User: The target is a RelE/StbE family mRNA interferase toxin from a Rudanella type II toxin-antitoxin system.

Target sequence: MQYTIAWTENARDEIRAILDYMLDHWEDGVTNRLADEIQKVADQLSAFPYLGIQHERYSSLRLIRVKPYYRLLYTVVEEKKEVLILNVLDTRQQ

Starting nanobody, numbered sequentially: QVQLQESGGGLEQAGDSLRLSCAASGLTINFYDLGWFRQAPGKEREFVAYIELLSSTTYYTNSVKGRFTISRDNAKNTVYLQMNSLKPEDTAVYYCARLPRAPRDLTVSRARYWGQGTQVTVSS

Structure prediction before any mutation:
Amino acid sequence: MQYTIAWTENARDEIRAILDYMLDHWEDGVTNRLADEIQKVADQLSAFPYLGIQHERYSSLRLIRVKPYYRLLYTVVEEKKEVLILNVLDTRQQ
Amino acid sequence: QVQLQESGGGLEQAGDSLRLSCAASGLTINFYDLGWFRQAPGKEREFVAYIELLSSTTYYTNSVKGRFTISRDNAKNTVYLQMNSLKPEDTAVYYCARLPRAPRDLTVSRARYWGQGTQVTVSS
Repeated sequence: MQYTIAWTENARDEIRAILDYMLDHWEDGVTNRLADEIQKVADQLSAFPYLGIQHERYSSLRLIRVKPYYRLLYTVVEEKKEVLILNVLDTRQQ
Repeated sequence: QVQLQESGGGLEQAGDSLRLSCAASGLTINFYDLGWFRQAPGKEREFVAYIELLSSTTYYTNSVKGRFTISRDNAKNTVYLQMNSLKPEDTAVYYCARLPRAPRDLTVSRARYWGQGTQVTVSS
């Protein structure tokens, strides 16, 4: 069974900020490749919701990498068969 | 390069329905706030509707609520505007555009990647 991918408002705002910045500073092709990578990871999570690594501190949270240097912070809501994406993290700022 | 291309406009009578299409290339539409705007003769371009990225949440200007429906088909990379119960006041060139940051600011000055537009004419 496929899990539904849902995005919090905060995660959508983070994606807006990232993609708007890239469109202002990079070629459209670079920006669209990142959008494609995010979609690819979301598709993987829909099929394999526990693919991400458990968060070190909060066991209900998981992290999965999006090339080149982002991670999705997410949780699985089993009651809804839903992967809820909470944040998009820039790994260079950690 | 990013291109948005509108189609489906035409001449209709009041009360008729029409569906506009906005086909995108150079971007994956699911990751952008995309919307419809219109410009009637002698008037400023105005917001009509938009659909929020990564969700099914939609927003409409008051004059079209209940009559128009914006939707997205990610497989076809296309946004639609279903226009029902058309009125002569809906006569305009309709444009598809991307809304940058702060999509709740619905002013035309924030919209980007304008298409060429498609004419909708509604007669009495």

Advisor: Every structure and outcome here is a computed view of the interface, not a laboratory measurement.

User: Do L53Y, L54Y, S55W and R101S impair binding? In the binder's CDR2, L53 touches target R12, I15 and R16, L54 touches W7, R12 and I15, and S55 touches R12. CDR3's R101 meets target A17 and D20.

Advisor: Yes, predicted binding is severely impaired. No reliable pose emerges; three larger rings may crowd CDR2. The starting design remains the template, the best so far.

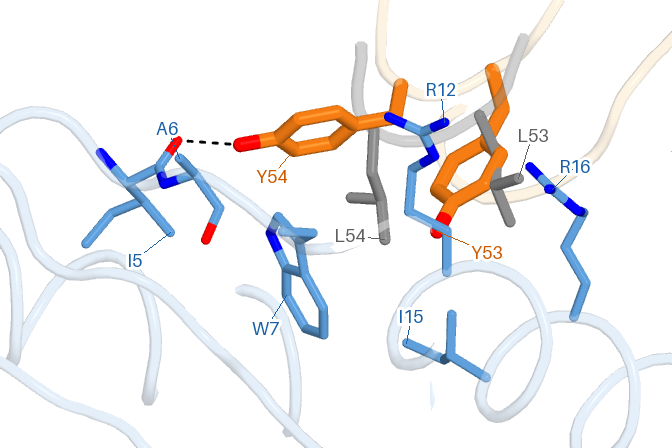
L53Y and L54Y near target W7, R12, I15 and R16, with old side chains gray, new ones orange and target residues blue. Only one of the repeated predictions is pictured each time, with dashes for its possible hydrogen bonds; only those that persist from model to model count as bonds in the text.

User: How does L54F with R98Y stack up against the template? CDR3's R98 salt-bridges target D20 and touches L23.

Advisor: Roughly level in the prediction, so neither is kept. F54 retains leucine's contacts. Y98 loses the bridge but joins binder Y113 against target L23, perhaps compensating.

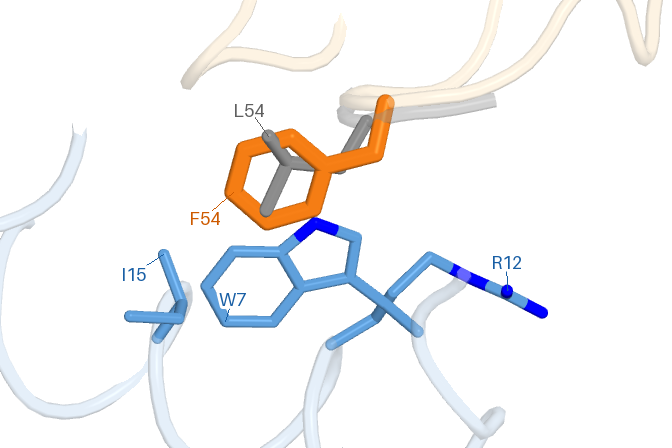
L54F beside target W7, R12 and I15.

User: Evaluate L27S, E52D, L53Q and P103Y for affinity. Binder E52 salt-bridges target R12 and R16, L27 grazes target N32, and P103 has no stable partner.

Advisor: Predicted affinity decreases sharply. The variant has no dependable placement, so contacts cannot explain why.

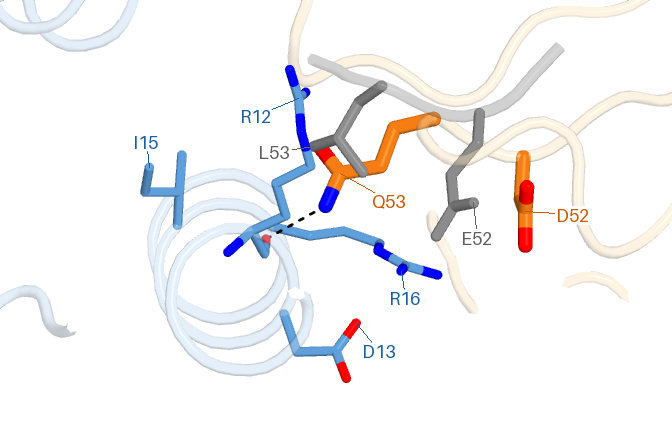
L53Q and E52D near target R12, I15 and R16.

User: Does E52I alone, removing that acid from the target's two arginines, impair binding?

Advisor: No, predicted binding is left intact, and the template stays. I52 only brushes them, suggesting these bridges are dispensable, possibly because exposed charges pair with water nearly as well.

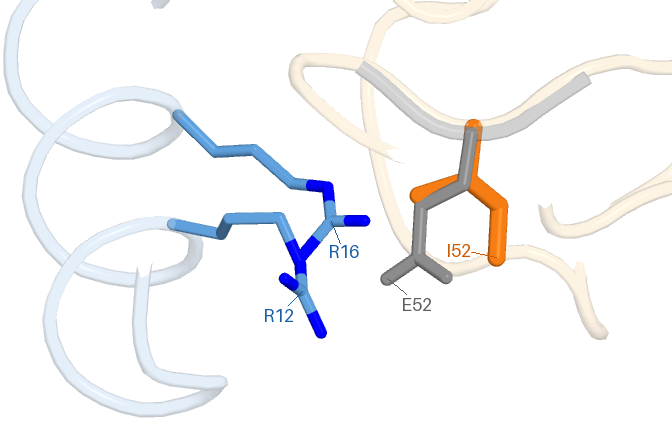
E52I beside target R12 and R16.

User: How does G26N, E52Q, L53Q and R98A compare? G26, in CDR1, lightly touches target N32; the others reach target R12, I15, R16, D20 and L23.

Advisor: Far behind in the prediction, with no convincing pose. Earlier replacements at binder 52 and 98 are tolerated, so L53Q is a suspect, though not isolated.

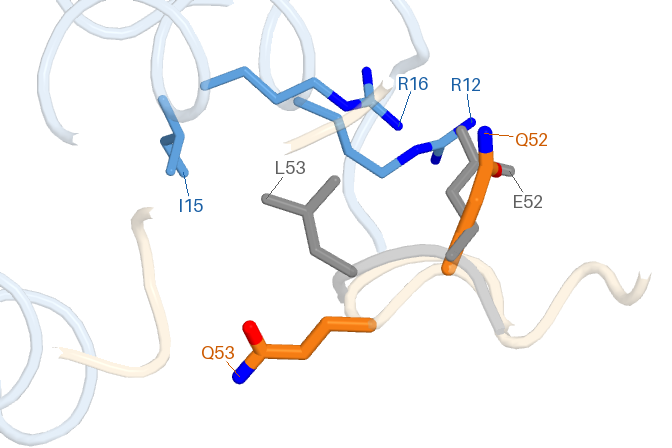
L53Q and E52Q overlaid on the template's pose, near target R12, I15 and R16.

User: What do L27Q, F31V, D33M and L53P do to affinity? In CDR1, F31 nestles among target L19, A35, I38 and Q39, and D33 salt-bridges R16.

Advisor: Modelled affinity drops steeply. The binder shifts: V31 moves to target L23 and T31, P53 lies against R16 and L19, and M33 makes no bridge. Valine may be too small for phenylalanine's place.

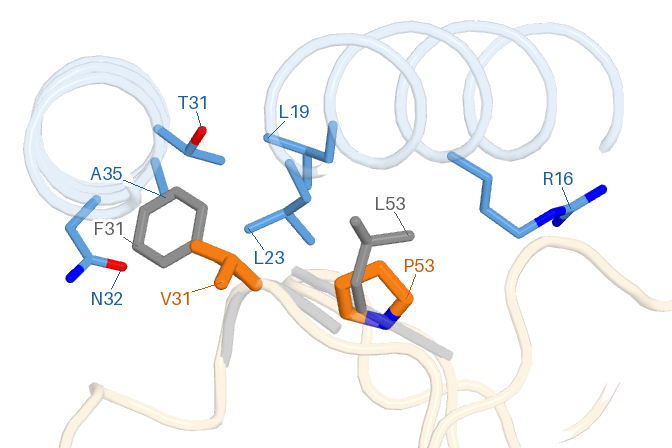
F31V and L53P near target R16, L19, L23 and T31, with the template overlaid on the variant's pose.

User: Do G26E, L53K, R101K and Y113N hurt binding? CDR3's Y113 skims target L23 and D28.

Advisor: Yes, badly, by the prediction. K53 loses target I15 and brings positive charge near R16, probably causing repulsion. K101 loses target D20, and N113 holds nothing steadily.

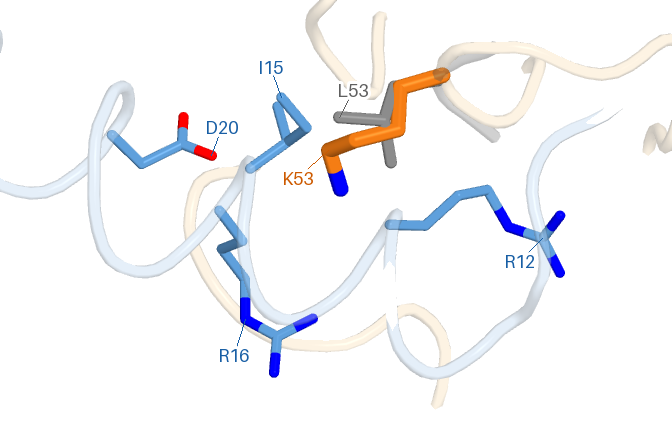
L53K near target R12, I15 and R16.

User: Where does F31N, Y32W, E52N and L53F stand against the template? CDR1's Y32 rests on target L19 and L23.

Advisor: Far behind it computationally, without a trustworthy pose. Disturbing both F31 and L53 plausibly undermines the binder's hydrophobic grip.

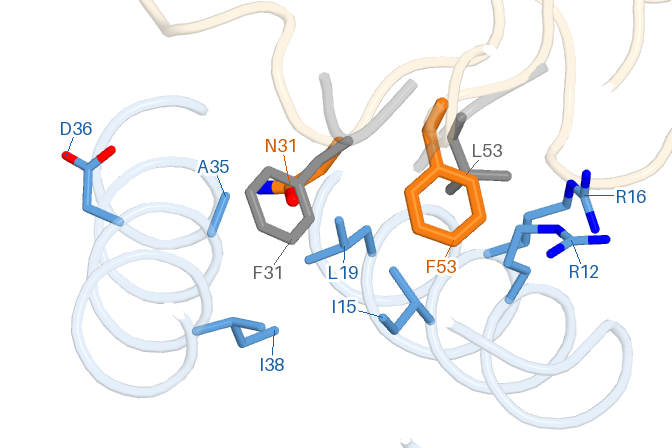
F31N and L53F overlaid on the template's pose, near target I15, L19, A35 and I38.

User: Evaluate T28R. This CDR1 threonine hydrogen-bonds to target N32 and D36.

Advisor: Predicted affinity increases, making this the new template. R28 lies along target A35, D36 and Q39 and salt-bridges D36; its length and positive charge likely suit this acidic stretch of helix. Binder R98 also gains a bridge to target D24.

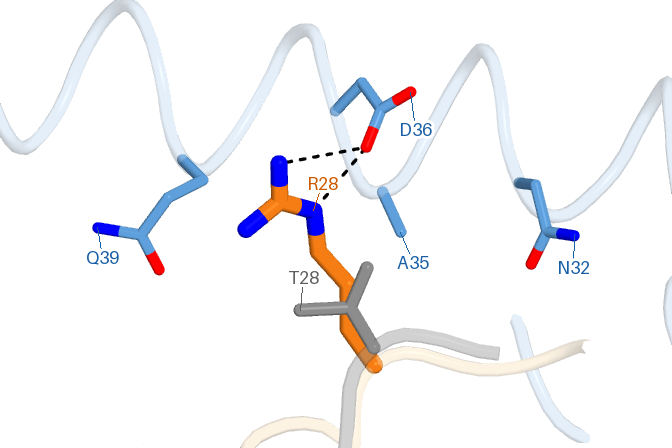
T28R beside target N32, A35, D36 and Q39.

User: Do N30F and L53G impair binding? Binder N30 hydrogen-bonds to target Q39.

Advisor: Yes, a large loss is predicted. F30 cannot make that bond, and G53 has no side chain to cover target I15. Either could contribute.

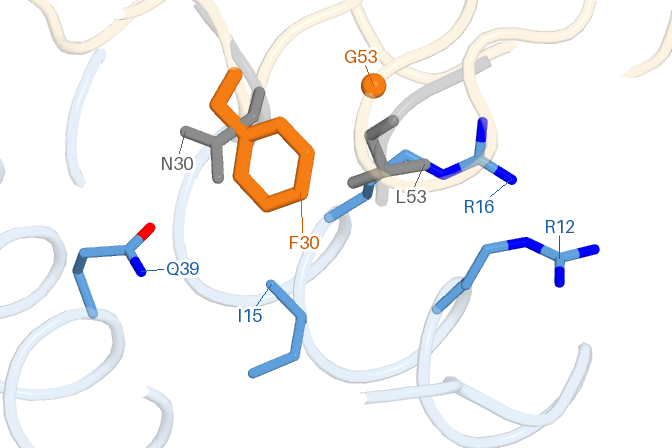
L53G and N30F near target R12, I15, R16 and Q39.

User: How does G26Y with R101G stack up? The old residues make backbone hydrogen bonds to target N32 and D20, respectively.

Advisor: Ahead in the prediction, so both enter the template. Y26 keeps its backbone bond, G101 has no lasting contact, and binder E52 gains packing against target R12. The contacts offer no clear explanation.

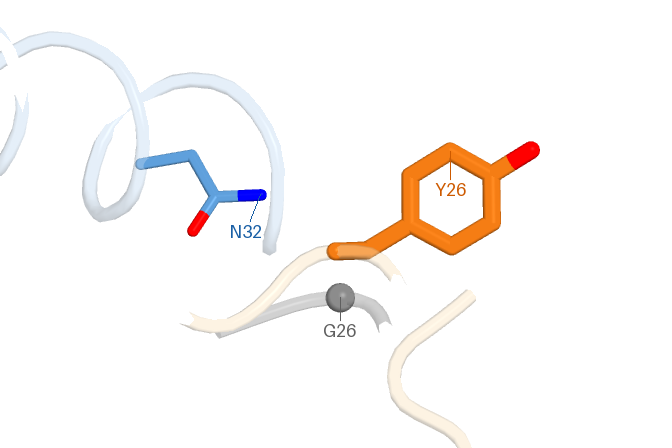
G26Y beside target N32.

User: What is the effect of L53Q alone? The leucine still touches target R12, I15 and R16.

Advisor: Predicted affinity decreases. Q53 keeps both arginines but loses I15, suggesting that leucine's nonpolar fit matters. That agrees with the losses in every earlier round replacing L53.

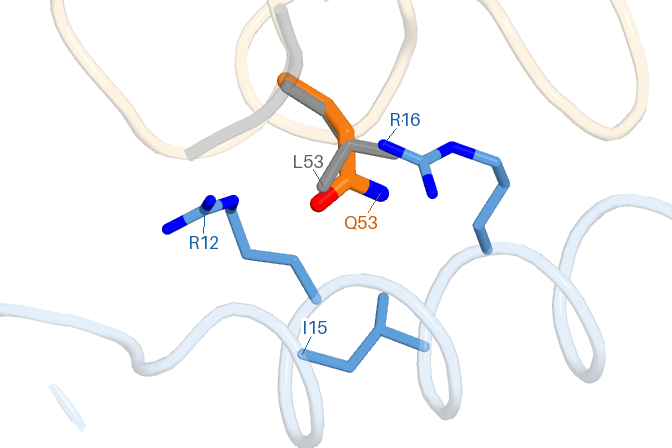
L53Q beside target R12, I15 and R16.

User: Do Y26L, N30D, D33S and E52D weaken binding? The old residues bond to target N32, Q39, R16, and both R12 and R16, respectively.

Advisor: Yes, greatly, in the model. L26 keeps its backbone bond, but D30 loses its bond to target Q39, S33 cannot bridge R16, and the shorter D52 bridges only R16. These polar losses may add up.

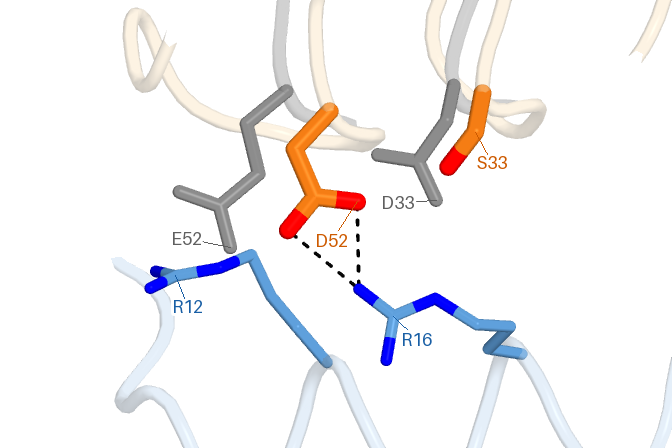
E52D and D33S beside target R12 and R16.

User: How does Y26G, Y32H, L34M and P103S compare? Y26 bonds to target N32 and Y32 touches target L19 and L23; the other two lack regular partners.

Advisor: Roughly level as predicted, so the template stands. G26 makes the same backbone bond, and H32 keeps only target L19. Neither tyrosine seems essential.

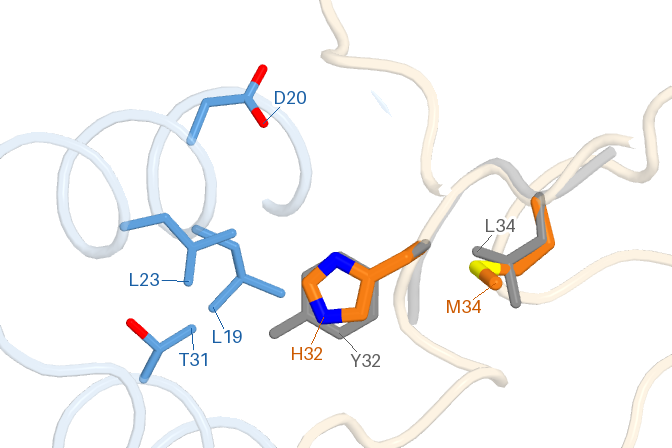
Y32H and L34M near target L19 and L23.

User: Evaluate Y32M, S56D, P100R and R112D. Y32 covers those same leucines, S56 has no steady contact, and CDR3's P100 and R112 graze target D20 and D24, respectively.

Advisor: Predicted affinity increases, and all four join the template. R100 lies against target D20 and salt-bridges D24, a plausible source of the gain, though not isolated. M32 and D56 make no consistent contact, and D112 sits near like-charged target D20.

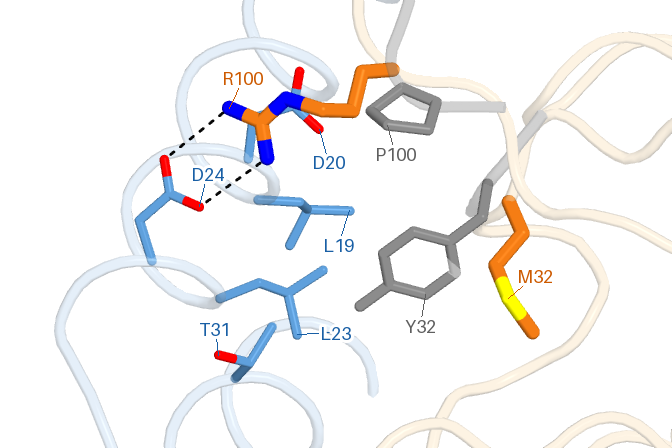
Y32M and P100R near target L19, D20, L23 and D24.

User: Do L27Y, E52R, S55Y and G101E impair binding? L27 touches target T31 and N32, E52 bridges R12, S55 touches R12, and G101's backbone bonds to D20.

Advisor: Yes, heavily, according to the prediction. The binder repositions, with Y27 against target L19, D20 and L23, and R28 no longer packed against D36 or Q39. R52 bridges target E9 but nears R12, so bulk and repulsion may both contribute.

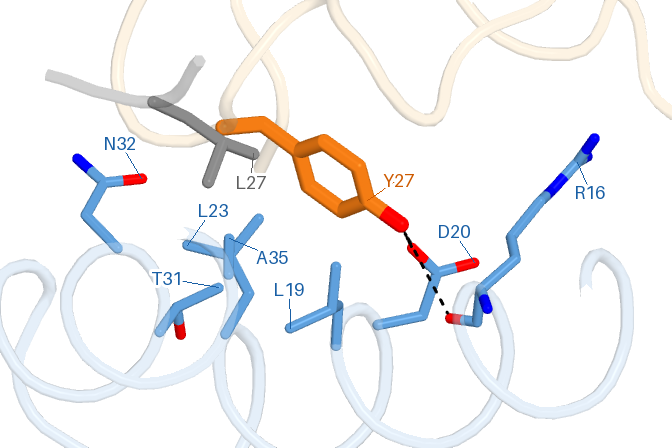
L27Y near target R16, L19, D20 and L23.

User: How does S55Y alone, replacing the serine against target R12, stack up?

Advisor: Behind the template in predicted binding. Y55 still touches target R12 and binder E52 regains its bridge to R16, but R28 loses packing against target A35 and D36. The ring may nudge the binder out of position.

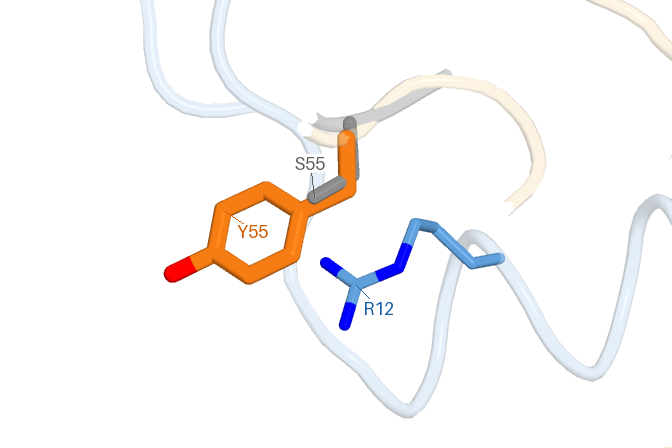
S55Y beside target R12.

User: Which design is best overall?

Advisor: The template carrying G26Y, T28R, Y32M, S56D, P100R, R101G and R112D, whose predicted binding is far better than the start's.

Final sequence: QVQLQESGGGLEQAGDSLRLSCAASYLRINFMDLGWFRQAPGKEREFVAYIELLSDTTYYTNSVKGRFTISRDNAKNTVYLQMNSLKPEDTAVYYCARLRGAPRDLTVSRADYWGQGTQVTVSS

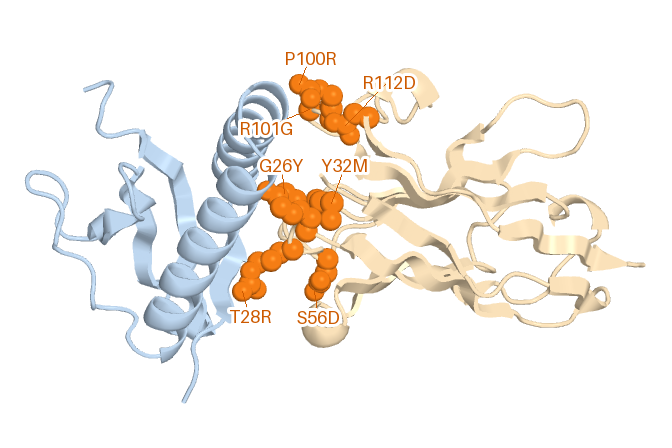
The final complex, target pale blue and binder pale orange, with side chains that differ from the start as orange spheres.

User: What does this target want from a binder?

Advisor: The predictions favor a hydrophobic center flanked by complementary charges. Binder L53 covers target I15, position 54 accepts leucine or phenylalanine beside W7, and F31 sits among I15, L19, A35 and I38. The case for F31 rests on contacts and grouped changes.

Around them, the model favors binder arginines facing target acids: R28 at D36, the only gain from a single change, R100 at D24, and R98 at D20, though R98 appears replaceable. Binder D33 pairs with target R16 and N30 with Q39, while the acid at 52 seems optional.

The predictions argue against replacing L53 or putting a large ring at 55 and, less certainly, against shrinking F31 or placing positive charge beside target R12 and R16.